Q: What is the target, and which site is in question?

A: It is a glutaredoxin, a small redox protein, from Actinomycetes. The site spans parts of several helices and the neighbouring strands and loops. Every structure here is predicted, and effects on binding are judged from those computed interfaces rather than measured.

Q: The target sequence is: MTHAEAVRAAAGGAVVVYWRKGCPFTARSRLVLGSRAREAVWVDVWADPDASAYVRSVDGGDEVVPTVVIGGRPHTNPSPRVVARALAARRR

The starting binder, a nanobody, is: QLQLVESGGGLVQAGGSMRLSCAASGSISNYAYGWHRQAPGKQRELVAAILYTSTDYDDSVKGRFTISRDNTKNTVYLQMNSLKVEDTAVYYCARVSDFDYEGSYWGQGTQVTVSS

The predicted pose of the binder on its target:
């Protein structure tokens, strides 16, 4: 999903995960989430320059992944359990 | 509890401009905000969203509407230009609740009427 689409999704309460290939923490988060990973919106910061710019703007200039929007606000490198609880709290 | 109050609506001729304001009772920093509208007999639709400095728009309003925020005034704005009759609706400001991700804080709405 693009960053522009994710902005609207976040305003609607979606959990948005900013990630990149090769990040070990992002891979671990996908494993912990299991089938719930499909419930989140995933944005690849290496494929989307606007996503990279957003992440750097909320993380003090660095491209810190994962950065996860929960409840309409960014969380830098949250534990996978926090993300899982956020997904479970949403009514699907 | 966060309270949101919309203002700035009214009657405007097609092709005209209008700015809506959404005053929040608390800080708006770091939260995503959206402007929604609901025309008679239609479902409420999200037309503009802002997350930090990033914005996105429904295709029906792109290039005509601009969402913005002023964190020092705890206010979110919707600048509406080149208004069309089909923009006639009640406009609502909303923010997602931290506690219930399906719940939102909503304003009372402000009527926008575009006449030809």
């Amino acid at each position: 999903m693009t960053h522009a689409e994710a902005v609207r999704a976040a305003a609607g309460g979606a959990v948005v995960v900013y990630w990149r290939k090769g990040c070990p923490f992002t891979a671990r988060s996908r494993l912990v989430l299991g089938s719930r990973a499909r419930e989140a919106v995933w944005v690849d910061v290496w494929a989307d320059p606007d996503a990279s710019a957003y992440v750097r703007s909320v993380d003090g200039g660095d491209e810190v992944v994962p950065t996860v929007v929960i409840g309409g606000r960014p969380h830098t490198n949250p534990s996978p359990r926090v993300v899982a609880r956020a997904l479970a709290a949403r009514r699907r | 509890q966060l309270q949101l109050v919309e203002s700035g609506g009214g009657l405007v001729q097609a092709g005209g401009s209008m700015r809506l304001s959404c005053a929040a009772s608390g800080s708006i920093s770091n939260y995503a905000y959206g402007w929604h509208r609901q025309a008679p007999g239609k479902q409420r639709e999200l037309v503009a969203a802002i997350l930090y400095t990033s914005t996105d728009y429904d295709d029906s309003v792109k290039g005509r509407f601009t969402i913005s925020r002023d964190n020092t005034k705890n206010t979110v704005y919707l600048q509406m230009n080149s208004l069309k009759v089909e923009d006639t609706a009640v406009y609502y400001c909303a923010r997602v609740s931290d506690f219930d991700y399906e719940g939102s804080y909503w304003g009372q709405g402000t009527q926008v009427t575009v006449s030809s």

Numbering runs sequentially along each chain, with no antibody scheme. The opening round makes binder mutations Y31D and A32Y in CDR1 and L51F in CDR2. What happens to binding?

A: The start has no reliable docking position, and this trio is predicted to impair binding. The variant cannot be placed either, so contacts offer no explanation.

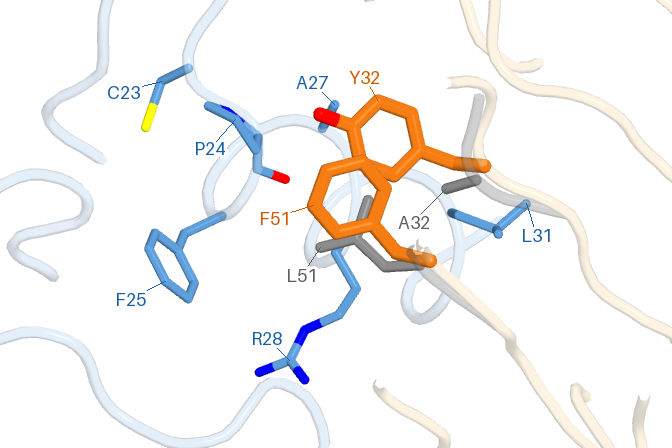
A32Y and L51F, overlaid near target P24, F25 and R28, with old side chains gray, new ones orange and target residues blue. Here and below, any dashes link polar atoms that lie close in one sampled model; the text goes by what most predictions agree on, which may be fewer bonds.

Q: Is binding enhanced by D56E, a longer acid in CDR2?

A: No, predicted binding is probably diminished, and the placement stays uncertain.

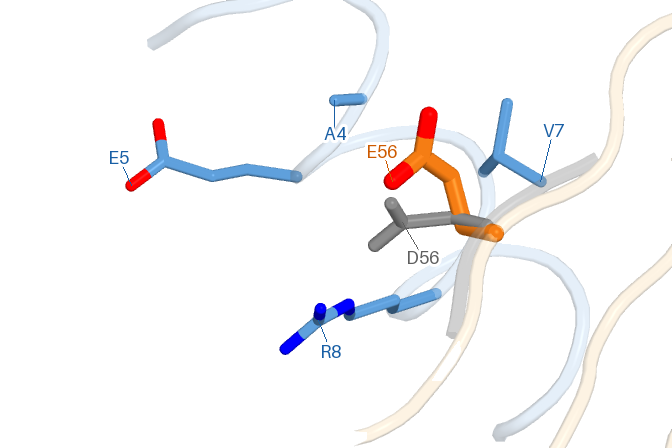
D56E beside target A4, E5, V7 and R8.

Q: Would binding suffer with T55S and D56P in CDR2, plus Y101V in CDR3?

A: Yes, it is expected to suffer, with no dependable interface to show why.

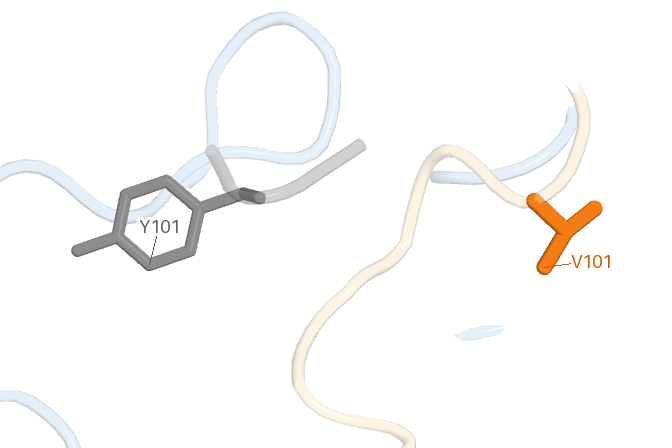
Y101V in overlay, with no target residue close enough to draw.

Q: Briefly: L51I in CDR2, with D98P and E102I in CDR3?

A: They impair modelled binding and leave the docking unresolved.

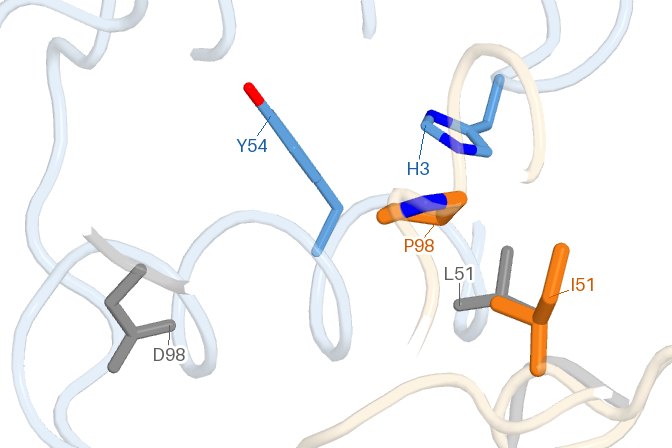
L51I and D98P, overlaid near target H3 and Y54.

Q: Does V96L, a larger hydrophobic residue in CDR3, enhance binding?

A: No, computed binding is diminished, again without a trustworthy placement.

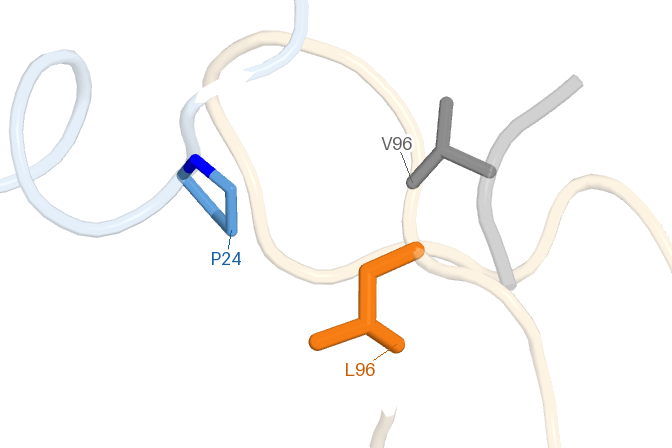
V96L, overlaid near target P24.

Q: If E102I alone removed that CDR3 charge, would binding suffer?

A: Yes, according to the prediction, and the binder remains unsettled.

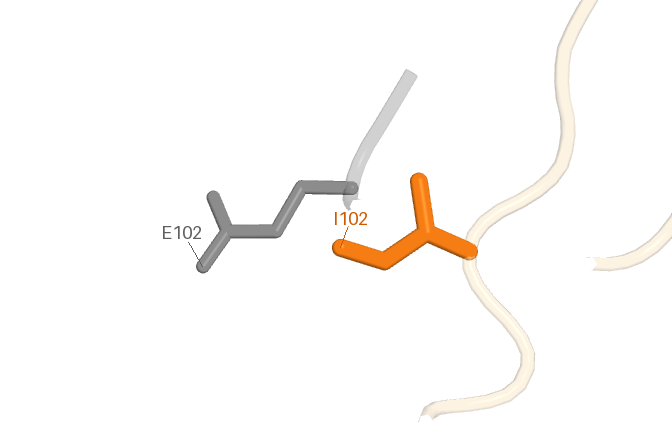
E102I in overlay, with no target residue in drawing range.

Q: What about A49V in CDR2, with D98Q and Y101F in CDR3?

A: Together they impair predicted binding. No reliable contacts single out a cause.

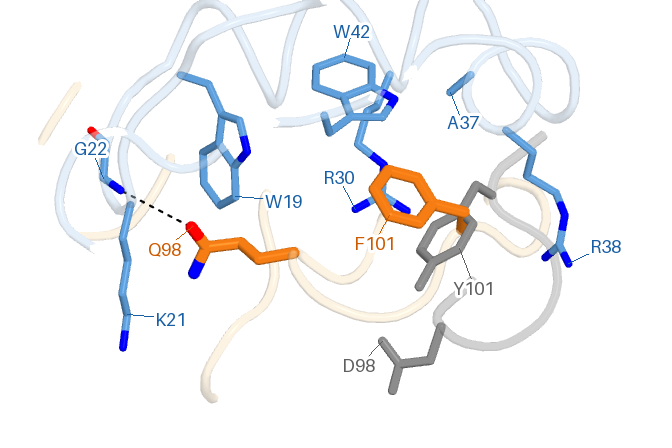
Y101F and D98Q, overlaid near target W19, K21, R38 and W42.

Q: Is binding enhanced by D56V, which trades the acid for a hydrophobic branch?

A: No, it is diminished in the model, with docking still unclear. The start remains the running best.

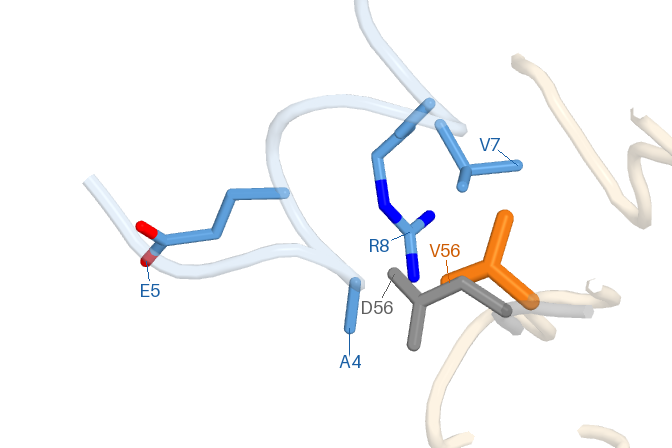
D56V beside target A4, E5, V7 and R8.

Q: If N30L were made in CDR1, would binding suffer?

A: No, predicted binding improves greatly, and this becomes the running best. The binder now has a well-defined position, with its L30 grazing target G72, R73 and P74. Leucine may suit the nonpolar proline ring, but such light contact hardly explains so large a gain.

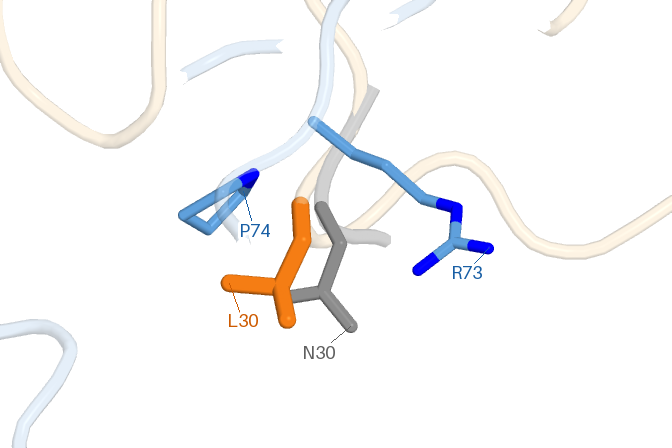
N30L beside target R73 and P74.

Q: Binder Y31 now rests on target R73, binder S54 hydrogen-bonds to target H3, and binder F99 lies against target I70, R85 and A86. What do Y31T, S54K and F99L do?

A: They impair computed binding severely, and the defined placement is lost. Removing two aromatic rings or replacing a small hydrogen-bonding residue could be responsible, but the effects cannot be separated.

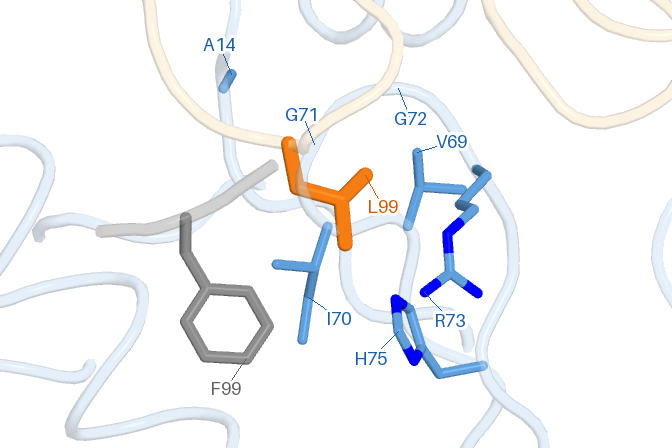
F99L, overlaid on the earlier pose near target I70, G71 and R73.

Q: Binder V96 sits against target A11, G13 and G71. Is binding enhanced by V96P?

A: No, it is predicted to diminish. Proline keeps those neighbours and adds target G72, but binder A49 loses its contact with target R8, which may outweigh the addition.

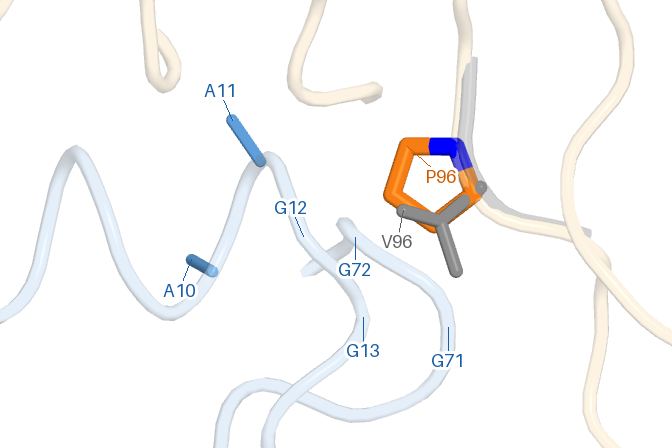
V96P among target A11, G13, G71 and G72.

Q: Suppose V96P comes with L30N and E102R. Binder L30 only skims target G72 to P74, and binder E102 has no steady partner. Would binding suffer?

A: No, modelled binding actually improves, and all three mutations enter the running best. The restored N30 skims the same residues, P96 again adds target G72, and R102 hydrogen-bonds to the backbone of target A89. Binder D98 gains contact with target G71, and binder Y101 with target I70 and G71.

Arginine's reach may help seat CDR3, though no variant isolates it. Since proline alone was unfavorable, its effect may depend on the accompanying mutations.

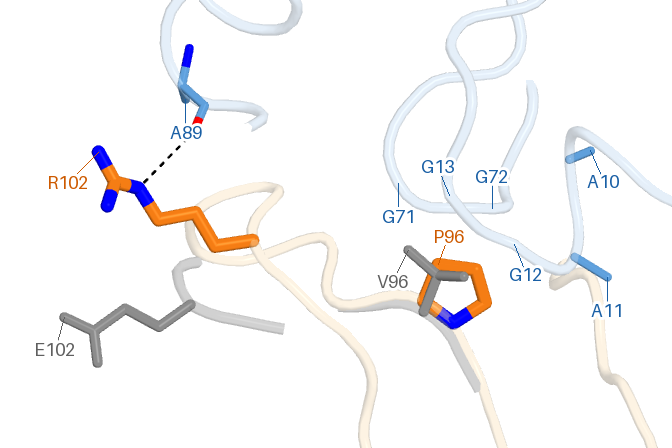
V96P and E102R with target A11, G13, G71, G72 and A89.

Q: Binder A49 and D56 both touch target V7 and R8, D56 also meets target A4, and binder D58 forms a salt bridge with that R8. Briefly: A49W, D56F and D58Q?

A: They sharply impair predicted binding, leaving no credible docking. Two bulky rings plausibly crowd the helix, while the target's arginine loses two nearby acids.

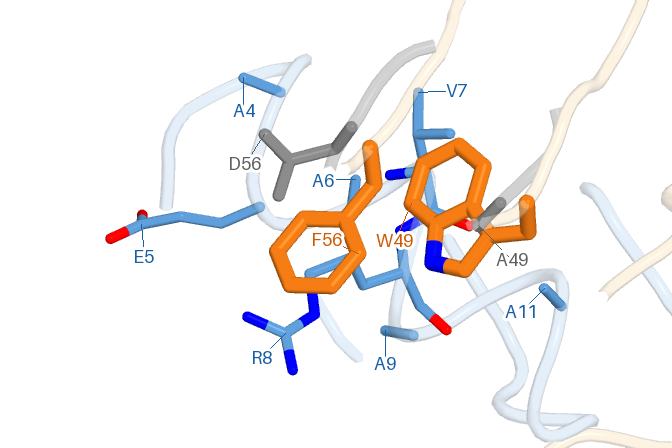
A49W and D56F, overlaid on the earlier pose near target A4, V7 and R8.

Q: In CDR2, binder Y52 leans on target Y54 and S57. Is binding enhanced by Y52S?

A: Yes, the model has it enhanced, and Y52S joins the running best. Serine keeps contact with target Y54 but not S57. Binder R102 gains target R92, while binder D56 loses target V7 and binder Y101 loses target A89. The smaller residue may let the binder settle differently, though these mixed changes give no clear cause.

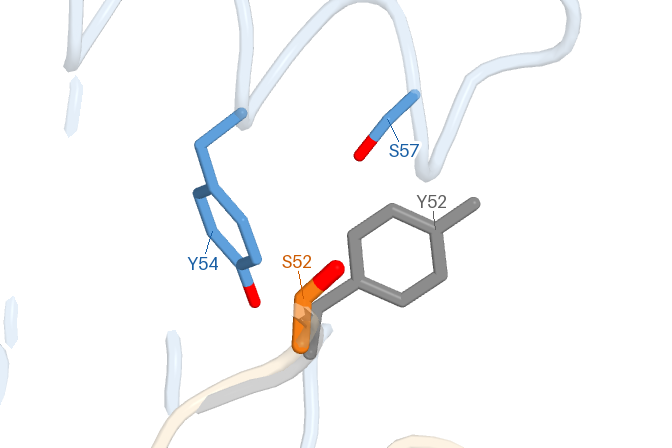
Y52S beside target Y54 and S57.

Q: Binder P96 nestles against target A11, G13, G71 and G72. Would binding suffer with P96T?

A: Yes, predicted binding suffers badly, and the placement becomes unreliable. Threonine's hydroxyl may be poorly accommodated against this alanine and glycine patch. Loop shape could matter too, but proline is not the only option, since valine allowed a defined complex alongside L30.

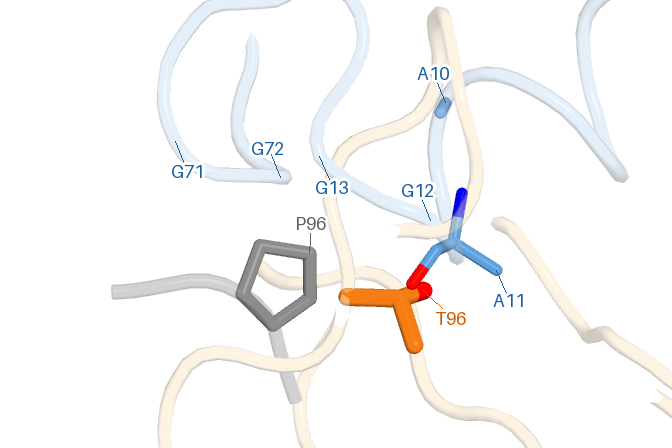
P96T, overlaid on the earlier pose near target A11, G13, G71 and G72.

Q: Binder L51 contacts target V7 and Y54. Binder D56 touches target A4 and now forms a salt bridge with R8, while binder Y101 covers target I70, G71 and A86. How do L51W, D56Q and Y101N affect binding?

A: They greatly impair it in the prediction, and no firm arrangement remains. Crowding at 51, lost charge pairing at 56 and lost aromatic packing at 101 are all plausible contributors.

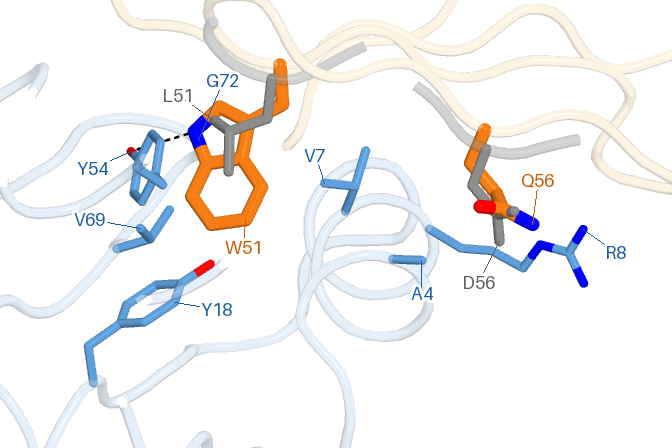
L51W and D56Q with target A4, V7, R8 and Y54.

Q: Binder N30 now rests against target P74. Does N30D enhance binding?

A: No, computed binding is essentially unaltered, so N30 stays. Aspartate brushes target G72, R73 and P74 without forming a salt bridge, which may be why its charge adds nothing.

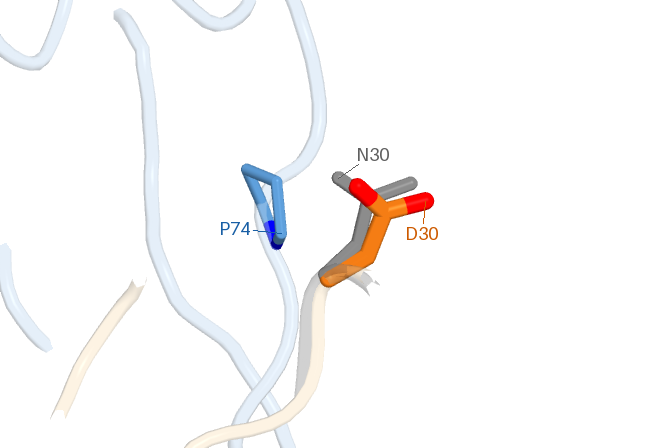
N30D beside target P74.

Q: In CDR1, binder Y33 makes only glancing contact with target A11. If Y33P were made, would binding suffer?

A: Yes, it is expected to suffer greatly. Proline keeps that faint contact, but binder D98 loses its salt bridge to target R73, and both D98 and Y101 of the binder lose target G71. This suggests that the tyrosine supports CDR3, or that proline, lacking a backbone NH, distorts the local fold.

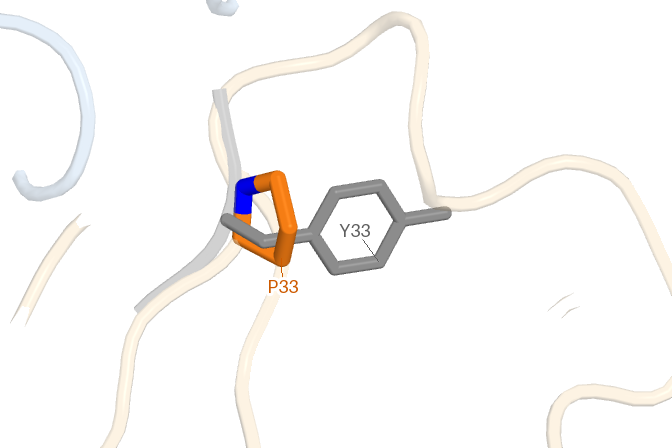
Y33P, with no target residue near enough to show.

Q: Binder R102 lies along target R92. Briefly: R102K and binding?

A: There is no appreciable predicted effect, so R102 stays. Lysine contacts target A89 instead, suggesting that either long, positive side chain can serve here.

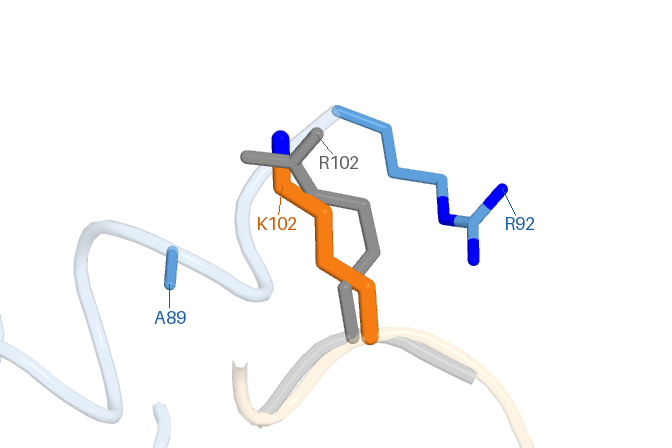
R102K beside target A89 and R92.

Q: Which design is best overall?

A: The one carrying Y52S, V96P and E102R, with position 30 back at asparagine. It is predicted to bind far better than the start, through a well-defined interface.

Its sequence is: QLQLVESGGGLVQAGGSMRLSCAASGSISNYAYGWHRQAPGKQRELVAAILSTSTDYDDSVKGRFTISRDNTKNTVYLQMNSLKVEDTAVYYCARPSDFDYRGSYWGQGTQVTVSS

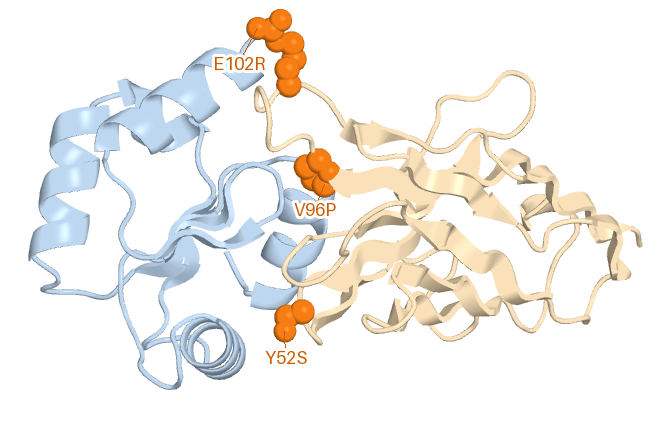
The whole complex, with the target pale blue, the binder pale orange and side chains that differ from the start as orange spheres.

Q: What does this target want from a binder?

A: Along the target's first helix, the predictions favor modest nonpolar side chains with polar partners beside them. Binder A49 and L51 meet target V7, binder S54 hydrogen-bonds to target H3, and the binder's acidic D56 pairs with target R8. Beside target Y54, serine is favored over tyrosine at binder position 52.

At the target's glycine-rich loops, they favor compact residues: binder A32, whose backbone hydrogen-bonds to that of target G72, and binder P96, when accompanied by N30 and a long, positive residue at 102. Nearby, binder Y31 and the acidic D98 engage target R73, and the binder's aromatic Y101 covers target I70 and A86.

The predictions disfavor proline at binder position 33 and threonine at 96. They also disfavor combinations that put bulky rings into CDR2 while removing its acids, or that strip aromatic rings from CDR1 and CDR3, although no single mutation in those sets can be assigned the blame.